The binder covers a surface of a DUF3764 family protein, from an Ignavibacteriota bacterium, where a helical stretch lies beside a strand with free backbone hydrogen-bonding groups. The binder is a nanobody, and the target sequence may be one domain of the full protein. All structures and binding effects described here are computed, and none has been measured.

Target sequence: MITIVFSHGVKDFTEWKKVYDANAEHRAKAGVNVTGLYQSVDDPNMVTIIGNVPSVEDFNNFNSDPELISEMQKAGVTGIPEVKILNKVE

Starting nanobody: QVQLVESGGGLVQAGGSLRLSCAASRRPTFYGVYAWFRQAPGKEREFVAKISDTDGSTTYGDSVKGRFTISRDKGKNTVYLQMDSLKPEDTAVYYCAAVVFRRKGGTIRILGYWGQGTQVTVSS

Predicted structure:
Amino acid sequence: MITIVFSHGVKDFTEWKKVYDANAEHRAKAGVNVTGLYQSVDDPNMVTIIGNVPSVEDFNNFNSDPELISEMQKAGVTGIPEVKILNKVE
Amino acid sequence: QVQLVESGGGLVQAGGSLRLSCAASRRPTFYGVYAWFRQAPGKEREFVAKISDTDGSTTYGDSVKGRFTISRDKGKNTVYLQMDSLKPEDTAVYYCAAVVFRRKGGTIRILGYWGQGTQVTVSS
């Protein structure tokens, strides 16, 4: 079980959140378990998603989808998503 | 920064063949996938094929399976789509796409790139 910290900007959080909520089943089928959704204290349009995936391979397979990237941009994702892939120590 | 440029489109008779090329402006430093998509007038963009940059595994859309082959030449930073047994239904603008994982410090940046497209027209 691998922890993912996935961060990106959004054009409008309220509109992005609608699309985010609509994709819950897609995330679940892919083994993604979101444990928290956060906004930066300095910028409510900078979001961070913390969750779990079964493995690094599962994460890579997910995120190797050009159509997903296009859909994120349509949902108002701005800039380049940045991700940390972590092992839990404690 | 990666730029993708498609070439090799054109007019071809049904039953014929075409080979599309997609040249990348530089070699990615991290592995991901390359893909082809197509969009016919009045239709949604359709997945055609993808190839993993890491292990070379391929996946095809149902409508082209057995007729199209995606391949890559790592030495030339080029991805190909060999299209055989072409049908009028294959008429579309074909787009090359890529997802690149790029390390920056302790994080991974996920980058998507799309080409401008090349027209393929299959006459009956």
């Amino acid at each position: 079980m691998i922890t993912i910290v996935f961060s990106h900007g959004v054009k409008d959080f309220t509109e992005w959140k609608k699309v985010y909520d609509a994709n819950a089943e897609h995330r679940a089928k892919a083994g993604v378990n979101v444990t928290g959704l956060y906004q930066s204290v300095d910028d409510p349009n900078m979001v961070t998603i913390i969750g779990n995936v079964p493995s690094v391979e599962d994460f890579n397979n997910f995120n190797s989808d050009p159509e997903l990237i296009s859909e994120m941009q349509k949902a108002g994702v701005t800039g380049i998503p940045e991700v940390k892939i972590l092992n839990k120590v404690e | 920064q990666v730029q993708l440029v498609e070439s090799g489109g054109g007019l071809v008779q049904a039953g014929g063949s075409l080979r599309l090329s997609c040249a990348a402006s530089r070699r990615p430093t991290f592995y991901g996938v390359y893909a082809w998509f197509r969009q016919a007038p009045g239709k949604e963009r359709e997945f055609v094929a993808k190839i993993s940059d890491t292990d070379g595994s391929t996946t095809y859309g149902d409508s082209v399976k057995g007729r199209f082959t995606i391949s890559r030449d790592k030495g030339k930073n080029t991805v190909y789509l060999q299209m055989d047994s072409l049908k009028p239904e294959d008429t579309a603008v074909y787009y090359c796409a890529a997802v690149v994982f790029r390390r920056k410090g302790g994080t991974i940046r996920i980058l998507g790139y799309w080409g401008q497209g090349t027209q393929v027209t299959v006459s009956s």

Numbering runs sequentially along each chain and follows no antibody scheme. In the starting model, the nanobody's third hypervariable loop, CDR3, pairs with the strand through backbone hydrogen bonds to target Pro81 and Val83. Binder Val33, Phe37, Ala97, Val99 and Trp114 gather around target Pro66. This design is the current lead until a mutant improves on it, and only mutations from such a mutant are carried forward.

## Mutant 1: Phe101Lys

Phe101, in CDR3, rests against target Asn60, Asn63 and Ser64. Phe101Lys is predicted to leave the binder about as potent as before, so the lead keeps phenylalanine. The lysine hydrogen-bonds to target Asn60, including its backbone, and to Asn63, while still touching Ser64. These polar bonds may make up for the lost ring.

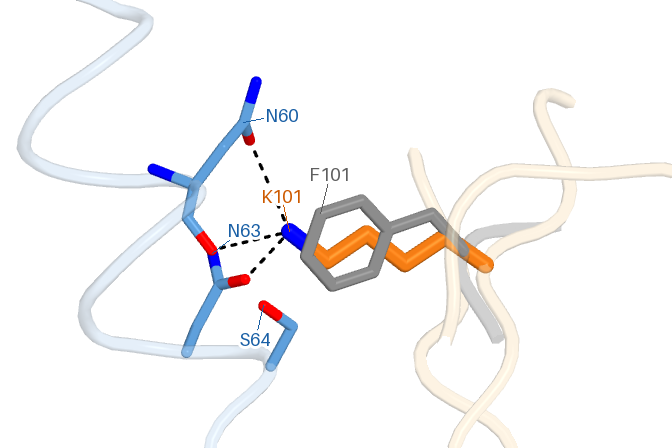
Phe101Lys, with the old side chain in gray, the new one in orange, and target Asn60, Asn63 and Ser64 in blue. Throughout, dashed lines are the polar contacts of just the one model drawn; the text counts only contacts that most of the models share.

## Mutant 2: Val99Pro, Phe101Tyr

Val99, in CDR3, touches target Ser64, Asp65, Pro66 and Ile69, beside the patch under binder Phe101. Applied to the current lead, Val99Pro with Phe101Tyr is predicted to disfavor binding. No reliable bound structure emerges. Proline could distort the loop, but either mutation may be responsible.

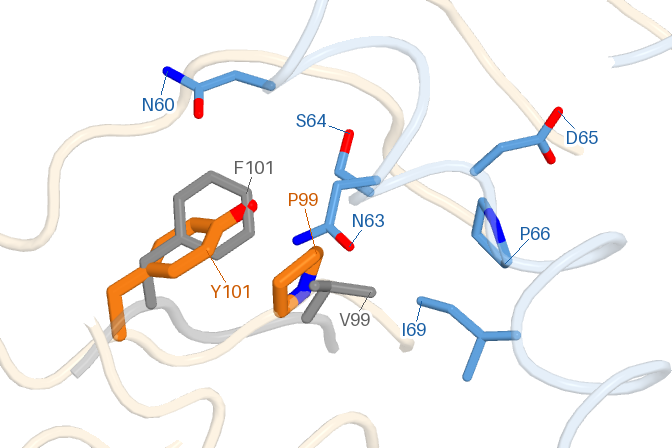
Val99Pro and Phe101Tyr near target Asn60, Ser64, Pro66 and Ile69.

## Mutant 3: Arg109Met, Ile110Gln, Gly112Glu

In CDR3, Arg109 forms a salt bridge with target Glu82, Ile110 nestles against target Phe6, Asn63 and Val83, and Gly112 grazes target Ile69. Bearing all three substitutions, the binder is expected to bind far less strongly. Its placement is uncertain. Losing a charge pair while bringing polar groups to hydrophobic surface is a plausible cause.

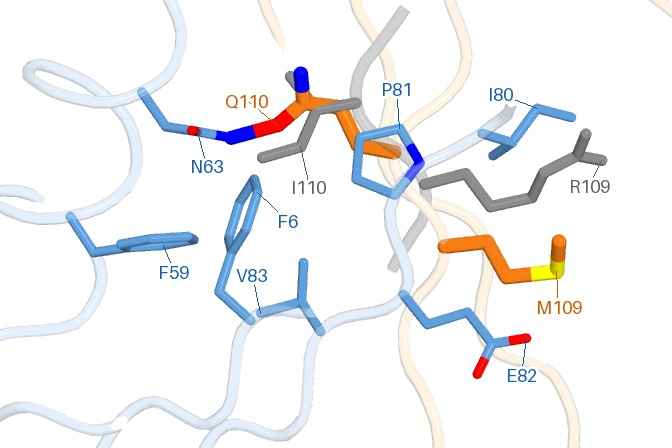
Ile110Gln and Arg109Met with target Phe6, Ile80, Glu82 and Val83.

## Mutant 4: Phe101Arg, Ile108Lys, Arg109Glu

Ile108, in CDR3, lies on target Val83 and Ile85, while Phe101 covers target Asn60 and Asn63, and Arg109 pairs with target Glu82. Together the mutations render the binder far less potent in the prediction. There is no dependable model of the contacts, though Glu109 could repel target Glu82 and Lys108 may fit its nonpolar site poorly.

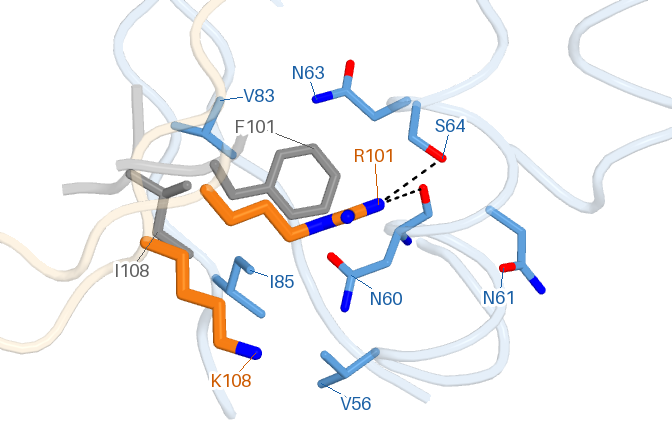
Ile108Lys and Phe101Arg with target Asn60, Asn63, Val83 and Ile85.

## Mutant 5: Thr107Asp, Ile108Phe, Arg109Tyr

Thr107 only brushes target Glu82, Val83 and Lys84, just ahead of the strand contacts made by binder Ile108 and Arg109. Applied to the current lead, these mutations strongly disfavor predicted binding. The complex is unresolved. The missing salt bridge, an acid near target Glu82 and two new rings could each contribute.

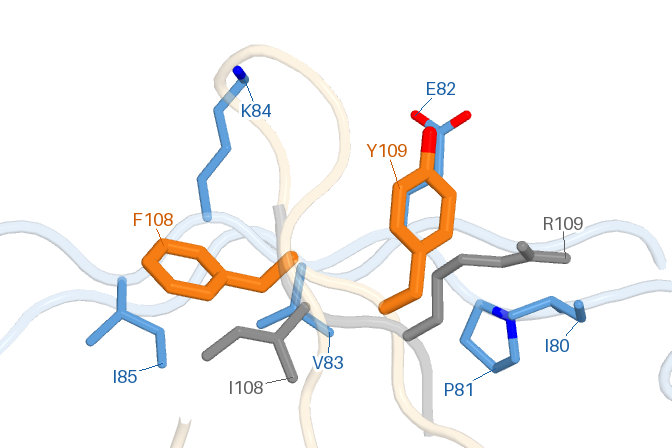
Ile108Phe and Arg109Tyr along target Ile80 through Ile85.

## Mutant 6: Phe101Tyr

Phe101Tyr alone adds a hydroxyl to the ring facing target Asn60, Asn63 and Ser64. With this substitution, the binder is predicted to bind less strongly. Its new contacts cannot be trusted. Since lysine is tolerated here, polarity alone is an unlikely cause, and the rigid ring may instead hold its hydroxyl where there is little room.

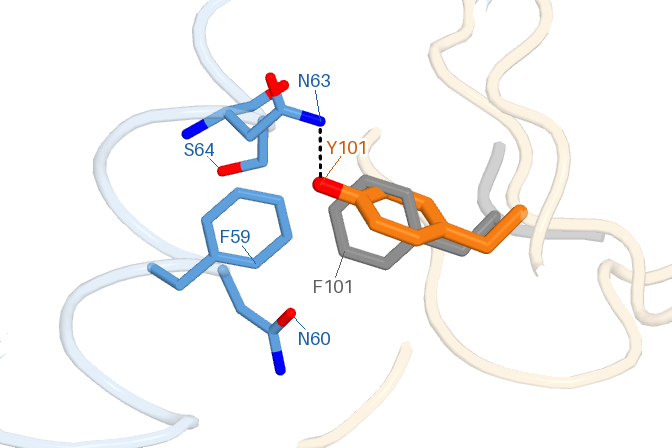
Phe101Tyr beside target Phe59, Asn60, Asn63 and Ser64.

## Mutant 7: Val33Thr, Ile108Trp

Val33, in CDR1, contacts target Ser64 and Pro66, and Ile108 sits over target Val83 and Ile85. The two mutations lower the binder's computed potency. No clear docking arrangement results. Tryptophan may be too bulky for the strand pairing, or threonine too polar beside the target's proline.

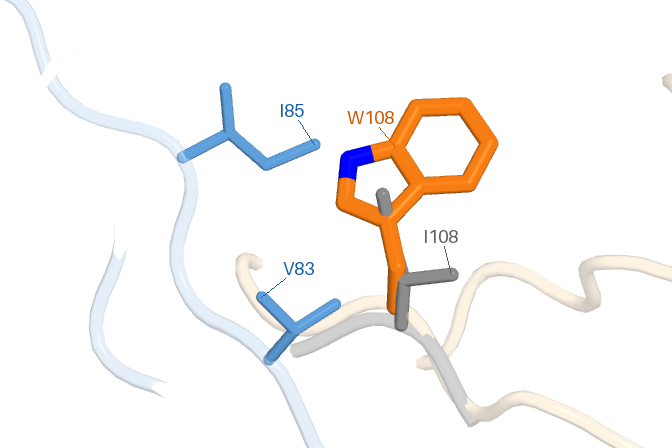
Ile108Trp with target Val83 and Ile85.

## Mutant 8: Val99Ser, Leu111Arg, Gly112Trp

Leu111, in CDR3, leans on target Ile80. Val99 meets target Pro66 and Ile69, and Gly112 scarcely reaches that isoleucine. In the current lead, the three mutations are predicted to disfavor binding heavily. Without a credible structure, lost hydrophobic packing and crowding by tryptophan remain guesses.

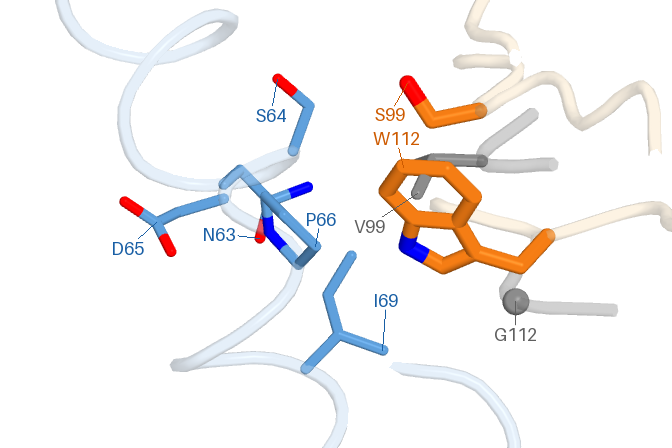
Val99Ser and Gly112Trp around target Ser64, Pro66 and Ile69.

## Mutant 9: Gly106Leu, Ile108Thr, Leu111Val

Gly106, in CDR3, makes faint contact with target Lys84, while Ile108 and Leu111 cover target Val83, Ile85 and Ile80. Carrying these substitutions, the binder is expected to bind less strongly. The model leaves its position in doubt. Smaller side chains at 108 and 111 might cover the strand less well.

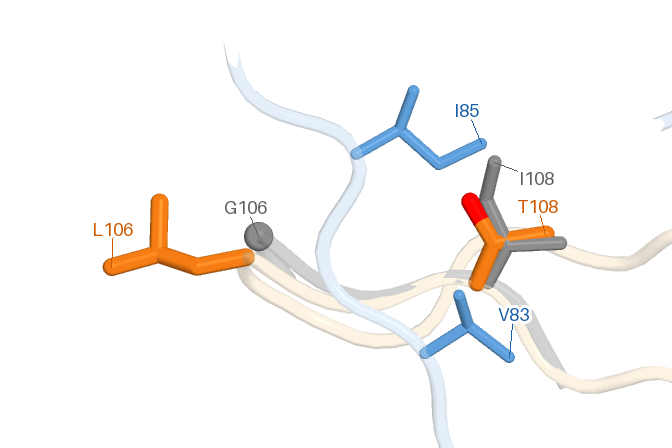
Ile108Thr and Gly106Leu near target Val83 and Ile85.

## Mutant 10: Val33Ala, Gly106Ile

Val33Ala trims a side chain touching target Ser64 and Pro66, and Gly106Ile adds one near target Lys84. The pair makes the binder neither more nor less potent in the prediction and is not kept. Ala33 retains only target Pro66, and Ile106 reaches target Lys84. Binder Ala35, Phe47 and Lys50 gain contacts with target residues 65 to 67 as binder Ala97 and Val99 lose some, so the changes may cancel.

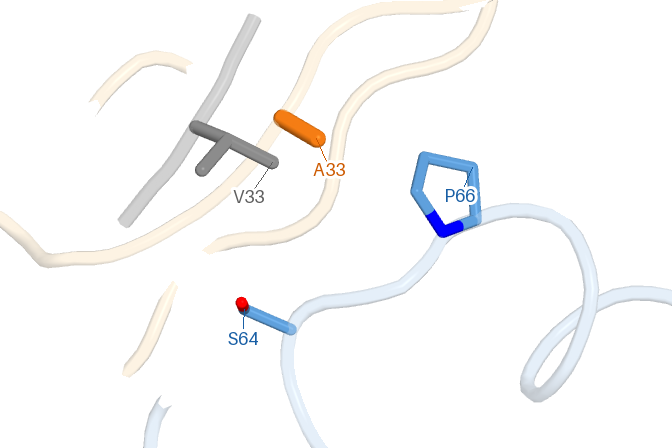
Val33Ala beside target Ser64 and Pro66.

## Mutant 11: Val99Leu, Arg109Lys

Both mutations are conservative, one enlarging the valine against target Pro66 and Ile69, the other keeping a positive charge opposite target Glu82. Applied to the current lead, they disfavor modelled binding. The bound geometry is unclear, but the result suggests that shape matters at one or both sites.

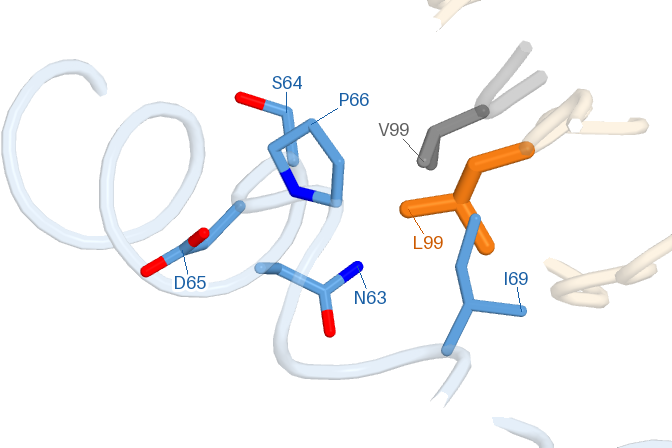
Val99Leu with target Ser64, Asp65, Pro66 and Ile69.

## Mutant 12: Lys50Tyr, Ala97Val

Lys50, in CDR2, has no consistent target contact, and Ala97, at the base of CDR3, touches target Pro66. Bearing both substitutions, the binder is predicted to bind much less strongly. No convincing complex is found. Extra bulk may crowd the face that receives the target's proline.

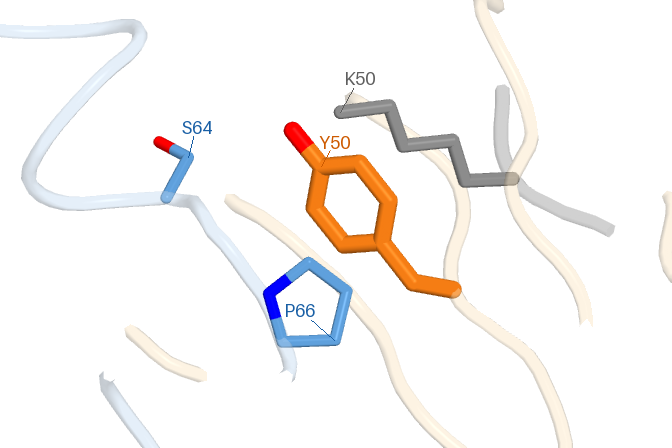
Lys50Tyr near target Ser64 and Pro66.

## Mutant 13: Leu111Pro

Leu111Pro replaces the side chain resting on target Ile80. It renders the binder far less potent by prediction, with no trustworthy placement. Proline restricts the backbone and lacks an amide hydrogen, so it probably disturbs the strand pairing made next door by binder Ile110.

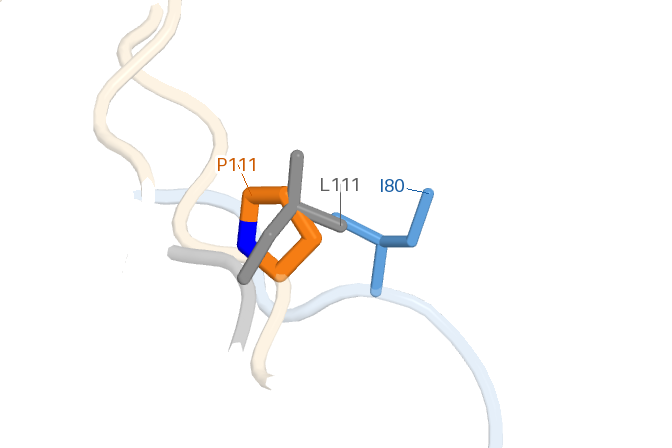
Leu111Pro beside target Ile80.

## Mutant 14: Ser52Arg, Leu111Gln

Ser52, in CDR2, has no stable partner on the target, and Leu111 contacts target Ile80. Applied to the current lead, the pair is predicted to favor binding greatly, and this mutant becomes the lead.

Arg52 hydrogen-bonds to target Asn61, and Gln111 stays on target Ile80. Binder Trp114 also gains contact with target Glu67 and a hydrogen bond to Ser70. Arginine likely spans a gap that serine cannot, while glutamine's methylene groups preserve packing, but their separate contributions are unknown.

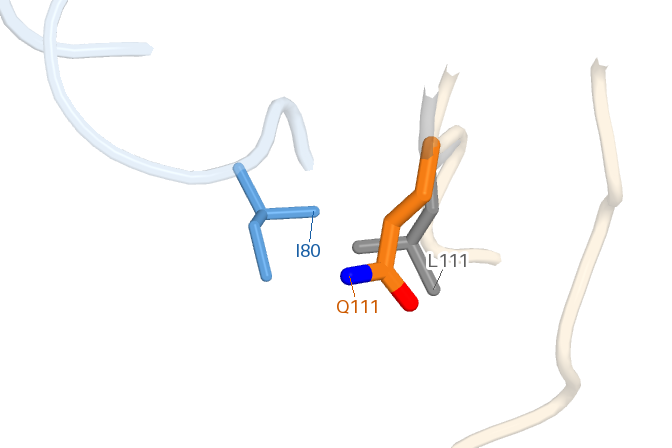
Leu111Gln beside target Ile80.

## Mutant 15: Tyr31Phe, Thr107Ile, Gln111Pro

In the new lead, Tyr31 of CDR1 touches target Asn60, Thr107 touches target Lys84, and Gln111 touches target Ile80. With these three substitutions, the binder is expected to bind far less strongly. Its contacts cannot be assigned. Proline is the main suspect, given its effect alone at 111, although the others may contribute.

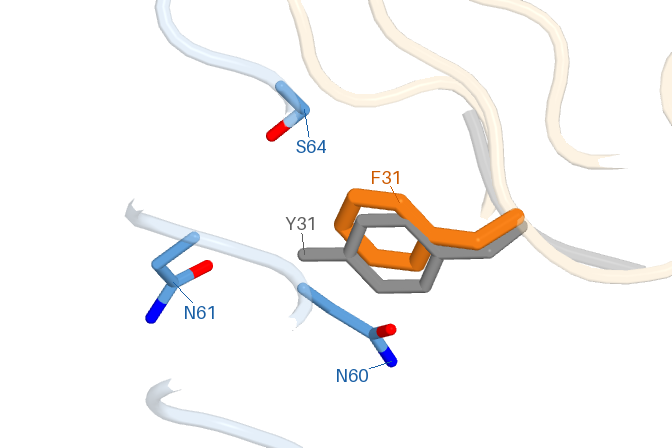
Tyr31Phe with target Asn60, Asn61 and Ser64.

## Mutant 16: Val33Ala, Thr107Ile, Gly112Leu

Val33 now rests on target Ser64 and Thr107 on target Lys84, while Gly112 hardly meets target Ile69. The mutations render the binder more potent in the prediction, and all three join the lead.

Ala33 contacts target Pro66, Ile107 lies across target Glu82 and Lys84, and Leu112 fits against target Pro66, Ile69 and Ser70. Binder Ala35 also reaches the proline. In the framework, Phe37 shifts from target Pro66 and Glu67 to Ser70, Glu44 gains a salt bridge to target Lys74, and Arg45 loses one to target Glu67. Leucine plausibly fills space that glycine leaves empty, but the gain belongs to the combination.

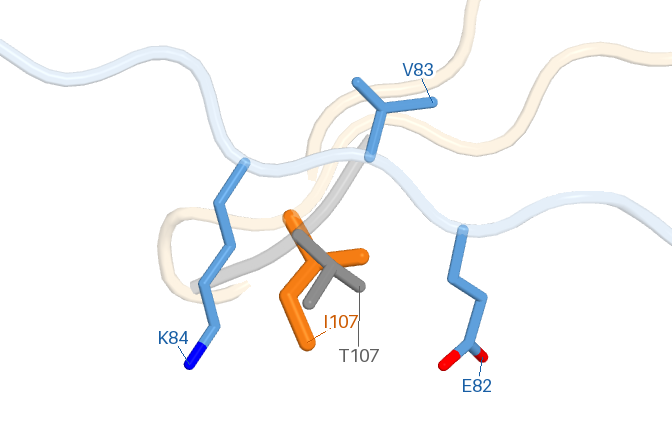
Thr107Ile with target Glu82, Val83 and Lys84.

## Mutant 17: Lys50Arg, Val99Thr, Gly106Gln

In this lead, Lys50 forms salt bridges with target Asp65 and Glu67, Val99 contacts target Ser64, Pro66 and Ile69, and Gly106 skims target Val83 and Lys84. The set is computed to be roughly binding-neutral and is not kept. Arg50 preserves both bridges, and Gln106 remains marginal. Thr99 loses target Pro66 but hydrogen-bonds to the backbone of Ser64. Conserved charge at 50 and shape at 99 probably explain the tolerance.

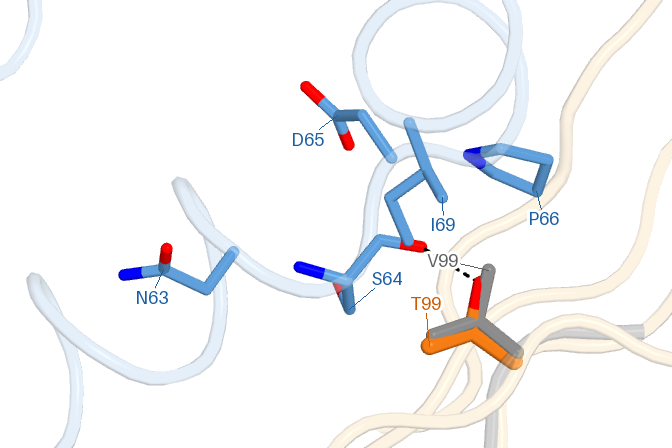
Val99Thr with target Ser64, Pro66 and Ile69.

## Mutant 18: Gly32Gln

Gly32, in CDR1, is just within reach of target Ser64. Bearing Gly32Gln, the binder is predicted to bind more strongly, and the mutation is carried forward. Gln32 settles against that serine, while binder Trp114 loses its packing with target Ser70. The new side chain likely helps by extending coverage of this polar surface.

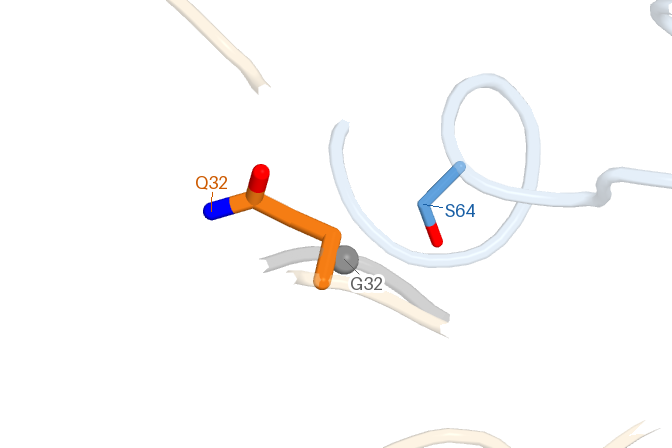
Gly32Gln beside target Ser64.

## Mutant 19: Tyr34Phe, Val99Arg

Tyr34, in CDR1, has a glancing contact with target Pro66, and Val99 sits among target Ser64, Pro66 and Ile69. Applied to the current lead, the pair sharply disfavors predicted binding. No reliable structure is obtained. A long, charged arginine probably overfills a site suited to valine or threonine, though the lost tyrosine hydroxyl may also matter.

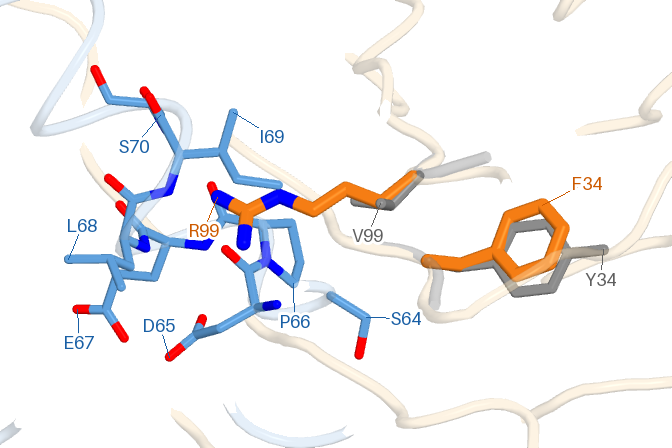
Val99Arg and Tyr34Phe, laid onto the earlier design's pose, with target Ser64 through Ser70.

## The final design

The best design is mutant 18, which carries Gly32Gln, Val33Ala, Ser52Arg, Thr107Ile, Leu111Gln and Gly112Leu. Its predicted binding is far better than that of the starting nanobody, and its interface is modelled with confidence.

Final sequence: QVQLVESGGGLVQAGGSLRLSCAASRRPTFYQAYAWFRQAPGKEREFVAKIRDTDGSTTYGDSVKGRFTISRDKGKNTVYLQMDSLKPEDTAVYYCAAVVFRRKGGIIRIQLYWGQGTQVTVSS

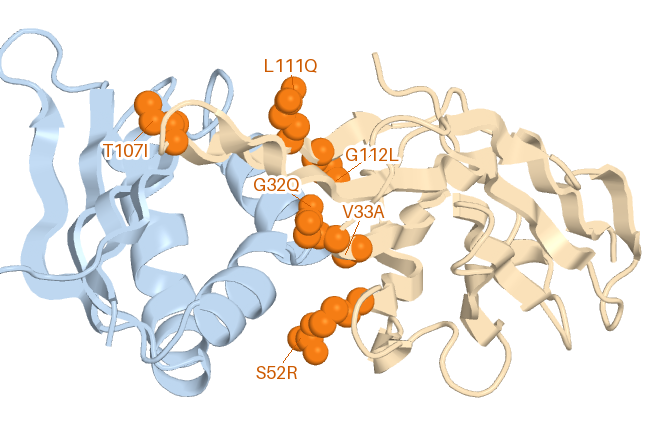
The whole final complex, with the target in pale blue, the binder in pale orange and side chains that differ from the start as orange spheres.

## What this target wants

Along the target's strand, the predictions favor a CDR3 that pairs backbone to backbone and presents Ile108, Arg109 and Ile110. The isoleucines cover target Phe6, Phe59, Val83 and Ile85, and the arginine pairs with target Glu82. Every mutant altering this trio fares worse, although none changes one of them alone. Isoleucine at binder 107 and glutamine at 111 suit the flanks.

Around target Pro66 and Ile69, the favored designs have small residues at binder 33 and 35, a compact branched one at 99, and leucine at 112. Phenylalanine or lysine serves at 101. At the polar rim, the models favor long side chains: Gln32 against target Ser64, Arg52 reaching target Asn61, a positive residue at 50 for target Asp65 and Glu67, and Glu44 opposite target Lys74.

The predictions argue most directly against proline at binder 111 and tyrosine at 101, each tested alone. With less certainty, since the mutations come in combinations, they also discourage larger residues at 99, aromatic or polar ones at 108, loss of arginine at 109, a polar residue at 110, glutamate or tryptophan at 112, and tyrosine at 50 together with valine at 97.